The starting design was a nanobody modelled against the toxin component of a bacterial toxin-antitoxin system. Binding was judged throughout from computed structures, with nothing measured in the laboratory.

Target sequence: MEFEFDSNKSAINKTKHGIDFIEAQKLWTDVNRIEISARTEDEARFLVIAKIADKHWSGVITYRNDKIRIISVRRSRNEEVKIYES

Starting nanobody, numbered sequentially rather than by an antibody scheme: QVQLVESGGGLVQAGDSLRLACAASGIDLREYAIGWFRQAPGKEREYIARISFSGSDTYYADSVKGRYTISRDNAKNTAYLQMNSLKPEDTANYYCAAGKIFSSKLGEEAYDYWGQGTQVTVSS

A model of the two together, with the target as the first chain:
């Protein structure tokens, strides 16, 4: 499983949300993670809801050239936690 | 009109291999996770395999793990199930399904579209 991301966006994400895109790769170790397909304009994007330790995180990603491109990651909203725990 | 059409079923001997295909029309499979399910006579339909949107993550039911391989070819808008070392207990009607959610916890409820099924019969 290979990841890619913009390093400047990763650093901004750490400042803003408390997690960078290296740490966010741990979301893919959650066997209970949920991926939801969502279409934006002409590019498919996916919402990933997963846990690291006892905290729920939601990431926006796309797939490019067999890599997971991480776009943003933040703490999950209540409705996203409900989807994960349902 | 969305349609999933399974093919490749048939009558085979124990130990044989079969490859099922699930051809989609009316949707773009790149936006869908794919699952394979089967139903033996008199039994409930059971999950057997699932594959993520990109194809990078696969999960299998214990009853088929190591013998079955799910794959997808998004350019052909088609998913596949390679079935090796077939046993009489694998006899069932096999269904493909497509959905916008990929999860290890959700069963049939994760899938929006279903094929009509293809019969696989394994004789001893």
């Amino acid at each position: 499983m290979e990841f890619e991301f913009d390093s400047n966006k990763s650093a901004i994400n750490k400042t803003k949300h408390g997690i960078d895109f290296i740490e966010a790769q741990k979301l893919w170790t959650d066997v209970n993670r949920i991926e939801i397909s969502a279409r934006t304009e002409d590019e498919a994007r996916f919402l990933v809801i997963a846990k690291i330790a006892d905290k729920h995180w939601s990431g926006v990603i796309t797939y490019r050239n067999d890599k997971i491109r991480i776009i943003s990651v933040r703490r999950s909203r209540n409705e996203e936690v409900k989807i994960y725990e349902s | 009109q969305v349609q999933l059409v399974e093919s490749g079923g048939g009558l085979v001997q124990a130990g044989d291999s079969l490859r099922l295909a699930c051809a989609a029309s009316g949707i773009d499979l790149r936006e869908y996770a794919i699952g394979w399910f089967r139903q033996a006579p008199g039994k409930e339909r059971e999950y057997i395999a699932r594959i993520s949107f990109s194809g990078s993550d696969t999960y299998y039911a214990d009853s088929v793990k190591g013998r079955y391989t799910i794959s997808r070819d998004n350019a052909k808008n088609t998913a596949y199930l390679q079935m090796n070392s077939l046993k009489p207990e694998d006899t069932a009607n096999y269904y493909c399904a497509a959905g916008k959610i990929f999860s290890s916890k959700l069963g049939e409820e994760a899938y929006d579209y279903w094929g009509q099924g293809t019969q696989v019969t394994v004789s001893s």

The nanobody's CDR3 loop lay along a target strand, with Lys100 and Phe102 making backbone hydrogen bonds to the target's Ser37 and Glu35, and Ile101 resting on Ile36 between them. From CDR2, Phe53 covered the target's Glu35, Ser37 and Phe46, and Ser54 touched Tyr63. Salt bridges joined binder Glu31 to target Arg39 and binder Asp57 to target Arg33. Each candidate was built from, and compared with, the best design so far, called the parent sequence. Mutated residues always belong to the binder.

The first candidate changed glutamate 31 to leucine in CDR1, where the glutamate had paired with target Arg39 and made a backbone hydrogen bond to Ser37. The mutation was predicted to improve binding and was carried forward. Leucine kept the backbone bond and packed on the target's Ala44, while binder Ser103 gained contact with target Ile34 and Lys105 lost its bond to target Tyr84. An exposed salt bridge competes with water, so an uncharged residue may have been the better bargain.

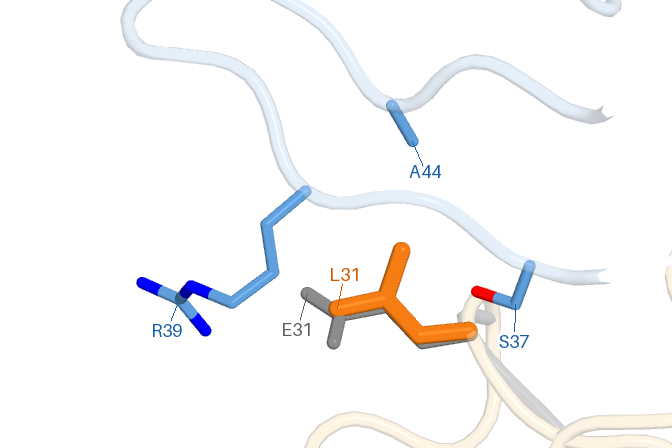
Glutamate 31 to leucine beside target Ser37, Arg39 and Ala44, with the old side chain gray, the new one orange and the target's residues blue. Each close-up shows one of several predicted models, with close polar atoms joined by dashes; some don't hold up in repeat predictions, and the text doesn't count them.

Next came aspartate 57 to serine with lysine 100 to tyrosine. The aspartate had paired with target Arg33, close to the like-charged Glu35, and the lysine had lain against Ser37. This candidate was predicted to impair binding severely. It could not be placed reliably on the target, leaving no contacts to show which mutation was responsible.

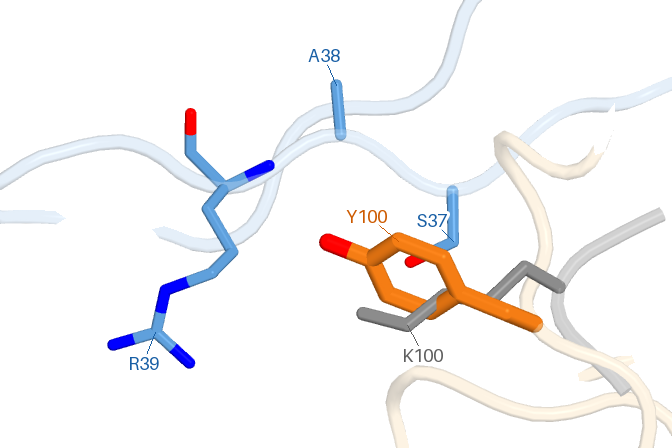
Lysine 100 to tyrosine, laid onto the parent's pose, near target Ser37, Ala38 and Arg39.

Lysine 105 to arginine altered a CDR3 residue that hydrogen-bonded to target Asn32. Predicted binding was essentially unchanged, and the lysine stayed. Arginine kept that bond, packed on Asn32 and reached the backbone of Tyr84, so extra contacts alone did not guarantee a gain.

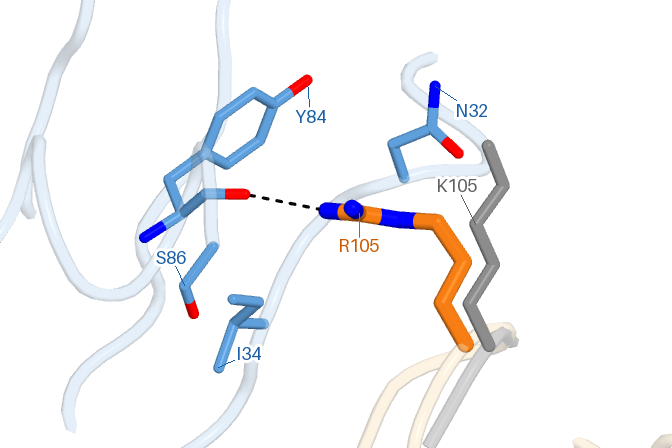
Lysine 105 to arginine among target Asn32, Ile34, Tyr84 and Ser86.

Leucine 31 to aspartate was combined with lysine 100 to threonine. Both old residues had bonded through the backbone to target Ser37, and the leucine had also touched Ala44. Together the mutations were predicted to impair binding greatly, and no dependable pose emerged. Both made the binder more negative, which may matter against an acidic target, but their effects could not be separated.

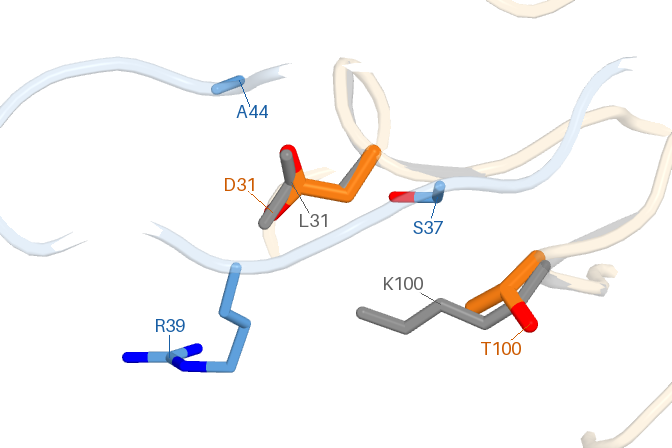
Leucine 31 to aspartate and lysine 100 to threonine, laid onto the parent's pose, with target Ser37, Arg39 and Ala44.

Another candidate joined serine 52 to asparagine with serine 104 to proline. Ser52 had made no lasting contact, while Ser104 had hydrogen-bonded to the backbone of target Val31. The pair was predicted to improve binding and entered the parent sequence. Asn52 bonded to and packed on target Glu35, Pro104 rested on Asn32, and binder Lys105 regained its bond to Tyr84. An amide reaches farther than a serine hydroxyl, and proline can stiffen a loop, so either or both may have helped.

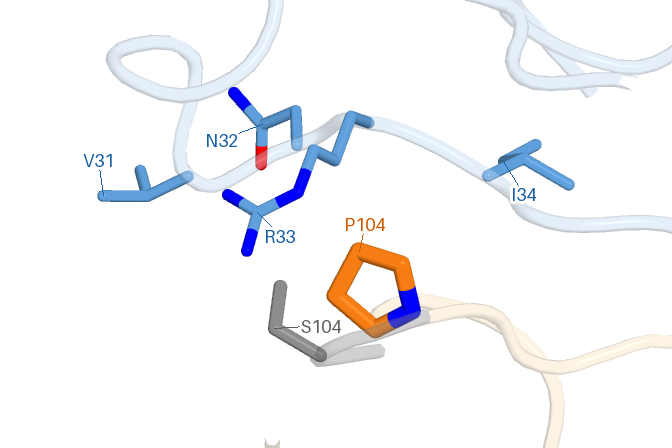
Serine 104 to proline beside target Val31, Asn32, Arg33 and Ile34.

Asparagine 52 to serine, at the contact with target Glu35, was then tried with lysine 100 to leucine, at the contact with Ser37. A large impairment of binding was predicted. Serine only grazed Glu35, whereas leucine preserved both the backbone bond and the packing on Ser37. The lost hydrogen bond, the lost positive charge or both could have been the cause.

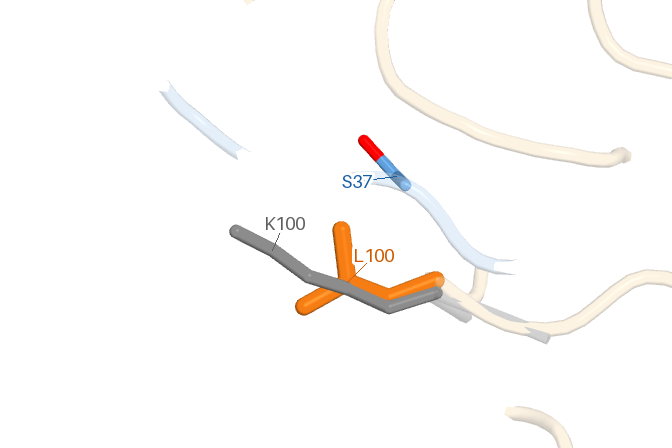
Lysine 100 to leucine next to target Ser37.

Phenylalanine 53 to serine replaced the ring lying across target Glu35, Ser37 and Phe46. It was predicted to impair binding. Serine touched only Phe46, and a new bond from binder Asn52 to target Tyr63 evidently did not make up for the uncovered surface.

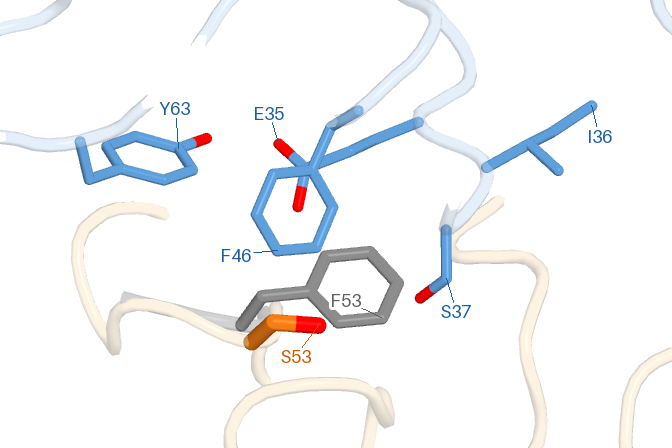
Phenylalanine 53 to serine with target Glu35, Ile36, Ser37, Phe46 and Tyr63.

Asparagine 52 to aspartate and aspartate 57 to glutamate changed the partners of target Glu35 and Arg33, respectively. The prediction was for sharply impaired binding. Glu57 retained the salt bridge, but Asp52 put a negative charge beside Glu35 where a hydrogen bond donor had been, making repulsion a likely contributor.

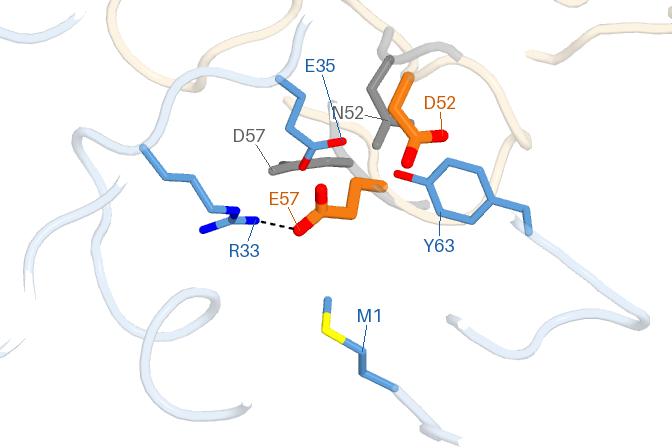
Aspartate 57 to glutamate and asparagine 52 to aspartate with target Met1, Arg33, Glu35 and Tyr63.

The same two contacts were probed by asparagine 52 to leucine with aspartate 57 to asparagine. This combination was predicted to impair binding heavily. Neither new residue engaged the target consistently, and binder Lys100 lost its packing on Ser37 while Lys105 lost its bond to Tyr84. Leucine's side chain cannot donate a hydrogen bond, so it was probably a poor partner for Glu35.

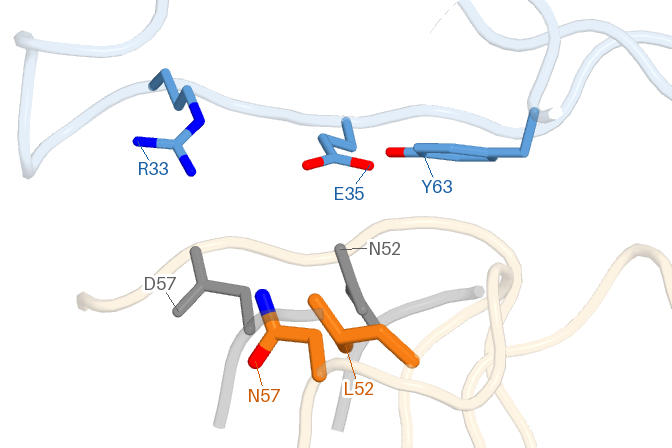
Asparagine 52 to leucine and aspartate 57 to asparagine near target Arg33, Glu35 and Tyr63.

Leucine 31 to asparagine accompanied aspartate 57 to glutamate. In this parent, the leucine packed on target Arg39 and Ala44, and the aspartate still paired with Arg33. Predicted binding hardly moved, and neither mutation was kept. Asn31 retained only the backbone bond to Ser37, and Glu57 maintained the salt bridge. This tolerance of Glu57 pointed to Asp52 as the main problem in their earlier pairing.

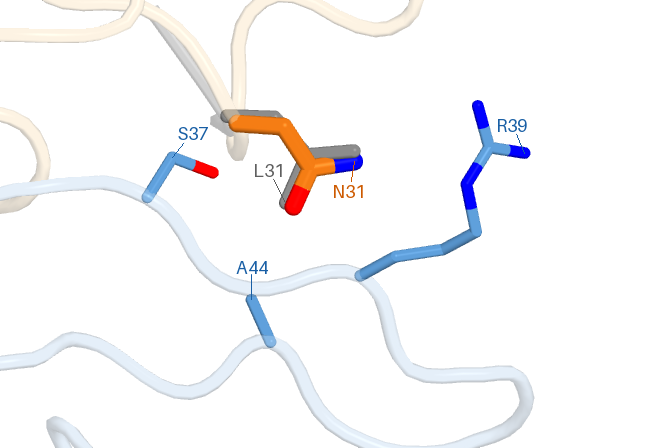
Leucine 31 to asparagine beside target Ser37, Arg39 and Ala44.

Leucine 31 to proline with aspartate 57 to threonine revisited the packing on target Arg39 and Ala44 and the salt bridge to Arg33. No appreciable change in binding was predicted, so the parent sequence stood. Pro31 kept just the backbone bond, and Thr57 hydrogen-bonded to Arg33. Binder Phe53 also reached target Ile36, and binder Tyr59 bonded to the backbone of target Val31, perhaps offsetting the lost contacts.

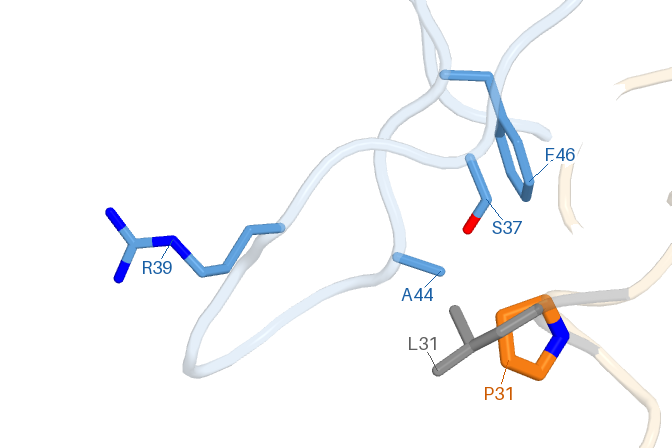
Leucine 31 to proline with target Ser37, Arg39, Ala44 and Phe46.

Phenylalanine 53 to tyrosine added a hydroxyl to the ring covering target Glu35, Ser37 and Phe46. The mutation was predicted to impair binding. Tyrosine kept that packing, touched Tyr63 and bonded to the backbone of Glu35 and Ser37, although binder Asn52 stopped packing on Glu35. The contacts did not readily explain the loss, but burying a hydroxyl may have cost more than its bonds returned.

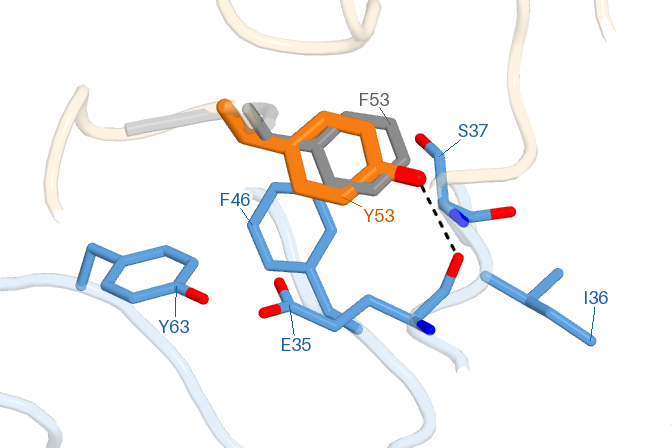
Phenylalanine 53 to tyrosine among target Glu35, Ile36, Ser37, Phe46 and Tyr63.

Leucine 31 to valine shortened the side chain against target Arg39 and Ala44, while aspartate 57 to asparagine removed the charge facing Arg33. The candidate was level with the parent sequence in predicted binding and was set aside. Val31 of the binder held the backbone bond to Ser37, and Asn57 merely brushed Arg33. The salt bridge thus seemed dispensable, implicating Leu52 in the earlier loss with Asn57.

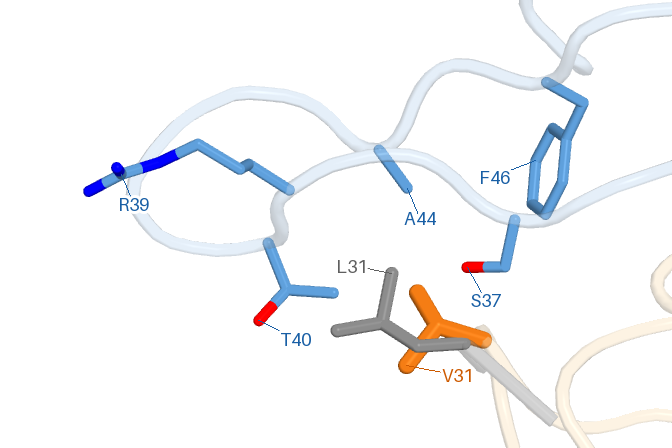
Leucine 31 to valine near target Ser37, Arg39, Thr40, Ala44 and Phe46.

In CDR3, phenylalanine 102 to asparagine was paired with lysine 105 to asparagine. The ring had packed on target Glu35, and the lysine had bonded to the backbone of Tyr84. These mutations were predicted to impair binding. Asn102 kept its backbone bond but lost the packing, and Asn105 only skimmed Asn32, Tyr84 and Ser86. Both side chains may have been too short.

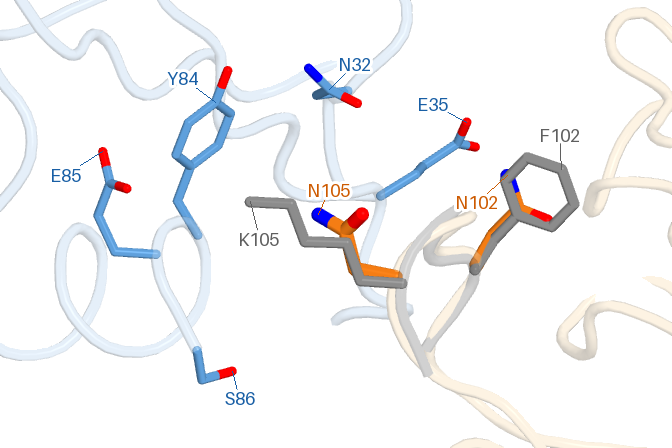
Phenylalanine 102 to asparagine and lysine 105 to asparagine with target Asn32, Glu35, Tyr84, Glu85 and Ser86.

Lysine 100 to glutamate reversed the charge of the residue lying against target Ser37. On its own, it was predicted to impair binding drastically, and the binder had no convincing placement. Every replacement of Lys100 had removed a positive charge, which may have mattered against this acidic target, though the lysine showed no salt bridge to support that explanation.

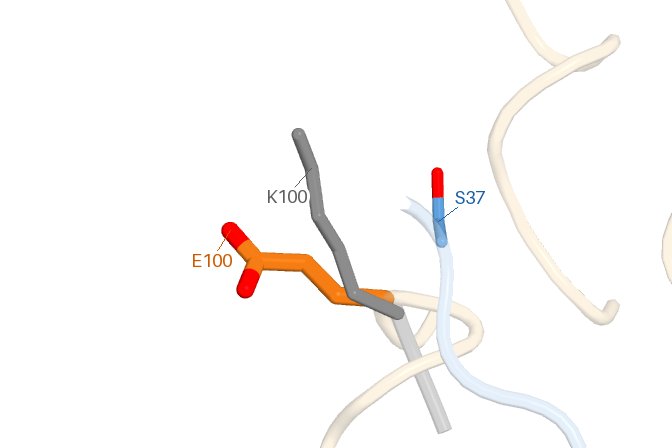
Lysine 100 to glutamate, laid onto the parent's pose, beside target Ser37.

Aspartate 57 to threonine, at the salt bridge to target Arg33, was next combined with alanine 110 to isoleucine, at a CDR3 position with no regular target contact. The candidate was predicted to improve binding and became the parent sequence. Thr57 hydrogen-bonded to Arg33 without placing a charge near Glu35. Binder Phe53, Tyr59 and Leu106 gained contacts with target Ile36, Val31 and Ser86, respectively. Ile110 stayed off the target but may have supported the loop. Since Thr57 had brought no net gain alongside Pro31, neither mutation could take sole credit.

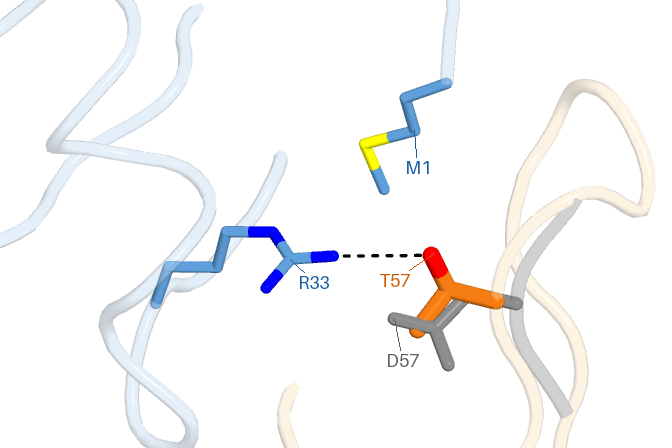
Aspartate 57 to threonine with target Met1 and Arg33.

Phenylalanine 102 to leucine exchanged the ring on target Glu35 for a smaller hydrophobic group. Binding was predicted to be impaired. The backbone bond survived, but the packing disappeared, as did binder Asn52's packing on Glu35, Phe53's on Ile36 and Tyr59's bond to target Val31. The ring may have helped seat CDR2.

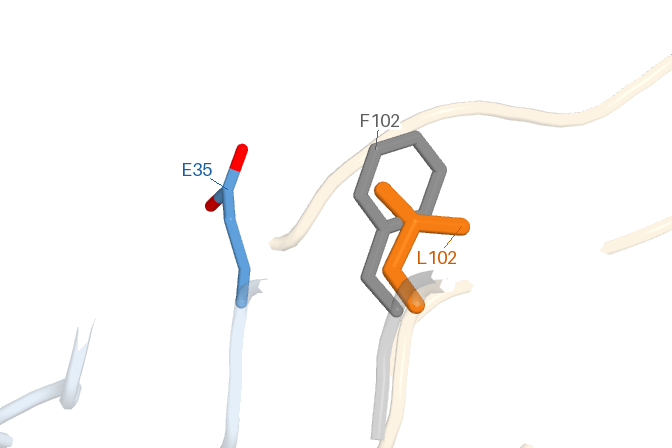
Phenylalanine 102 to leucine against target Glu35.

Serine 54 to isoleucine, at the contact with target Tyr63, was then tested together with phenylalanine 102 to leucine, over Glu35. This pair was predicted to impair binding markedly. Both new residues packed on those partners, yet the same neighbouring contacts were lost. The larger decline than with Leu102 alone suggested that a bulky, branched residue suited position 54 poorly, although the contacts did not show why.

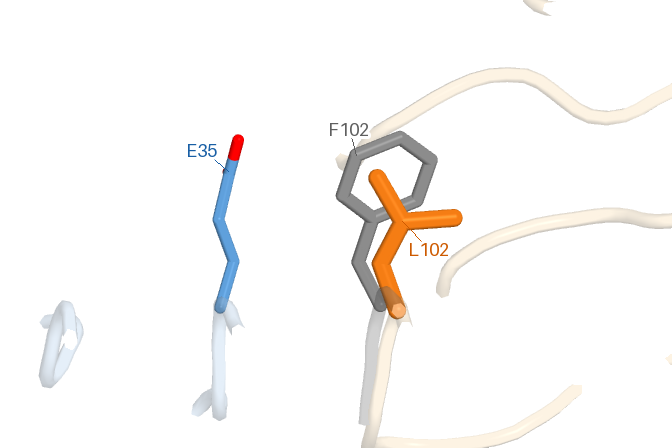
Phenylalanine 102 to leucine beside target Glu35.

Asparagine 52 to serine with proline 104 to serine restored two starting residues. The asparagine had been bonding to target Glu35 and Tyr63, and the proline packing on Asn32. The reversal was predicted to impair binding. Ser52 scarcely reached Glu35, and although Ser104 recovered its bond to target Val31, binder Ser103 and Leu106 lost their packing on Ile34 and Ser86. This supported the value of Asn52 and Pro104 as a pair, without separating them.

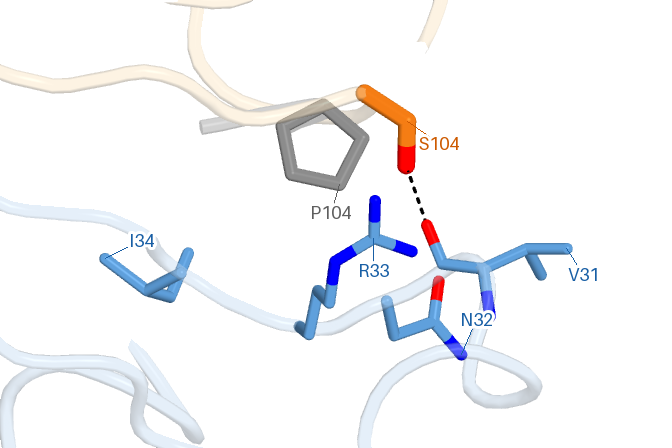
Proline 104 to serine with target Val31, Asn32, Arg33 and Ile34.

The best design overall therefore carried Leu31, Asn52, Thr57, Pro104 and Ile110. It had a confidently modelled interface and was predicted to bind far better than the starting design.

Final nanobody: QVQLVESGGGLVQAGDSLRLACAASGIDLRLYAIGWFRQAPGKEREYIARINFSGSTTYYADSVKGRYTISRDNAKNTAYLQMNSLKPEDTANYYCAAGKIFSPKLGEEIYDYWGQGTQVTVSS

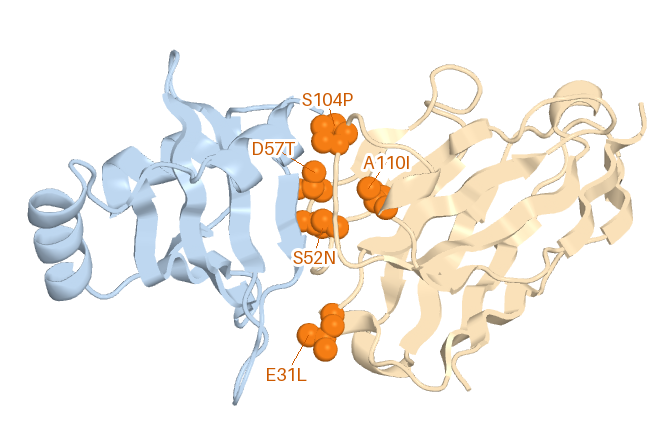
The whole final complex, with the target pale blue, the binder pale orange and the side chains that differ from the start as orange spheres.

The predictions favored a binder that followed the target's strand from Ile34 to Ser37, with backbone bonds from Lys100 and Phe102 and packing from Ile101 and Ser103. Around target Glu35, they favored phenylalanines at binder positions 53 and 102 and a neutral hydrogen bond donor, asparagine, at 52. They also preferred an uncharged residue at 31, a small one at 54 and a long basic one at 105, with Pro104 supported alongside Asn52 and Thr57 alongside Ile110. Neither starting salt bridge appeared necessary. The changes to avoid, by these predictions, were replacing Lys100, putting an acidic or hydrophobic residue at 52, shrinking either phenylalanine and adding a hydroxyl to Phe53.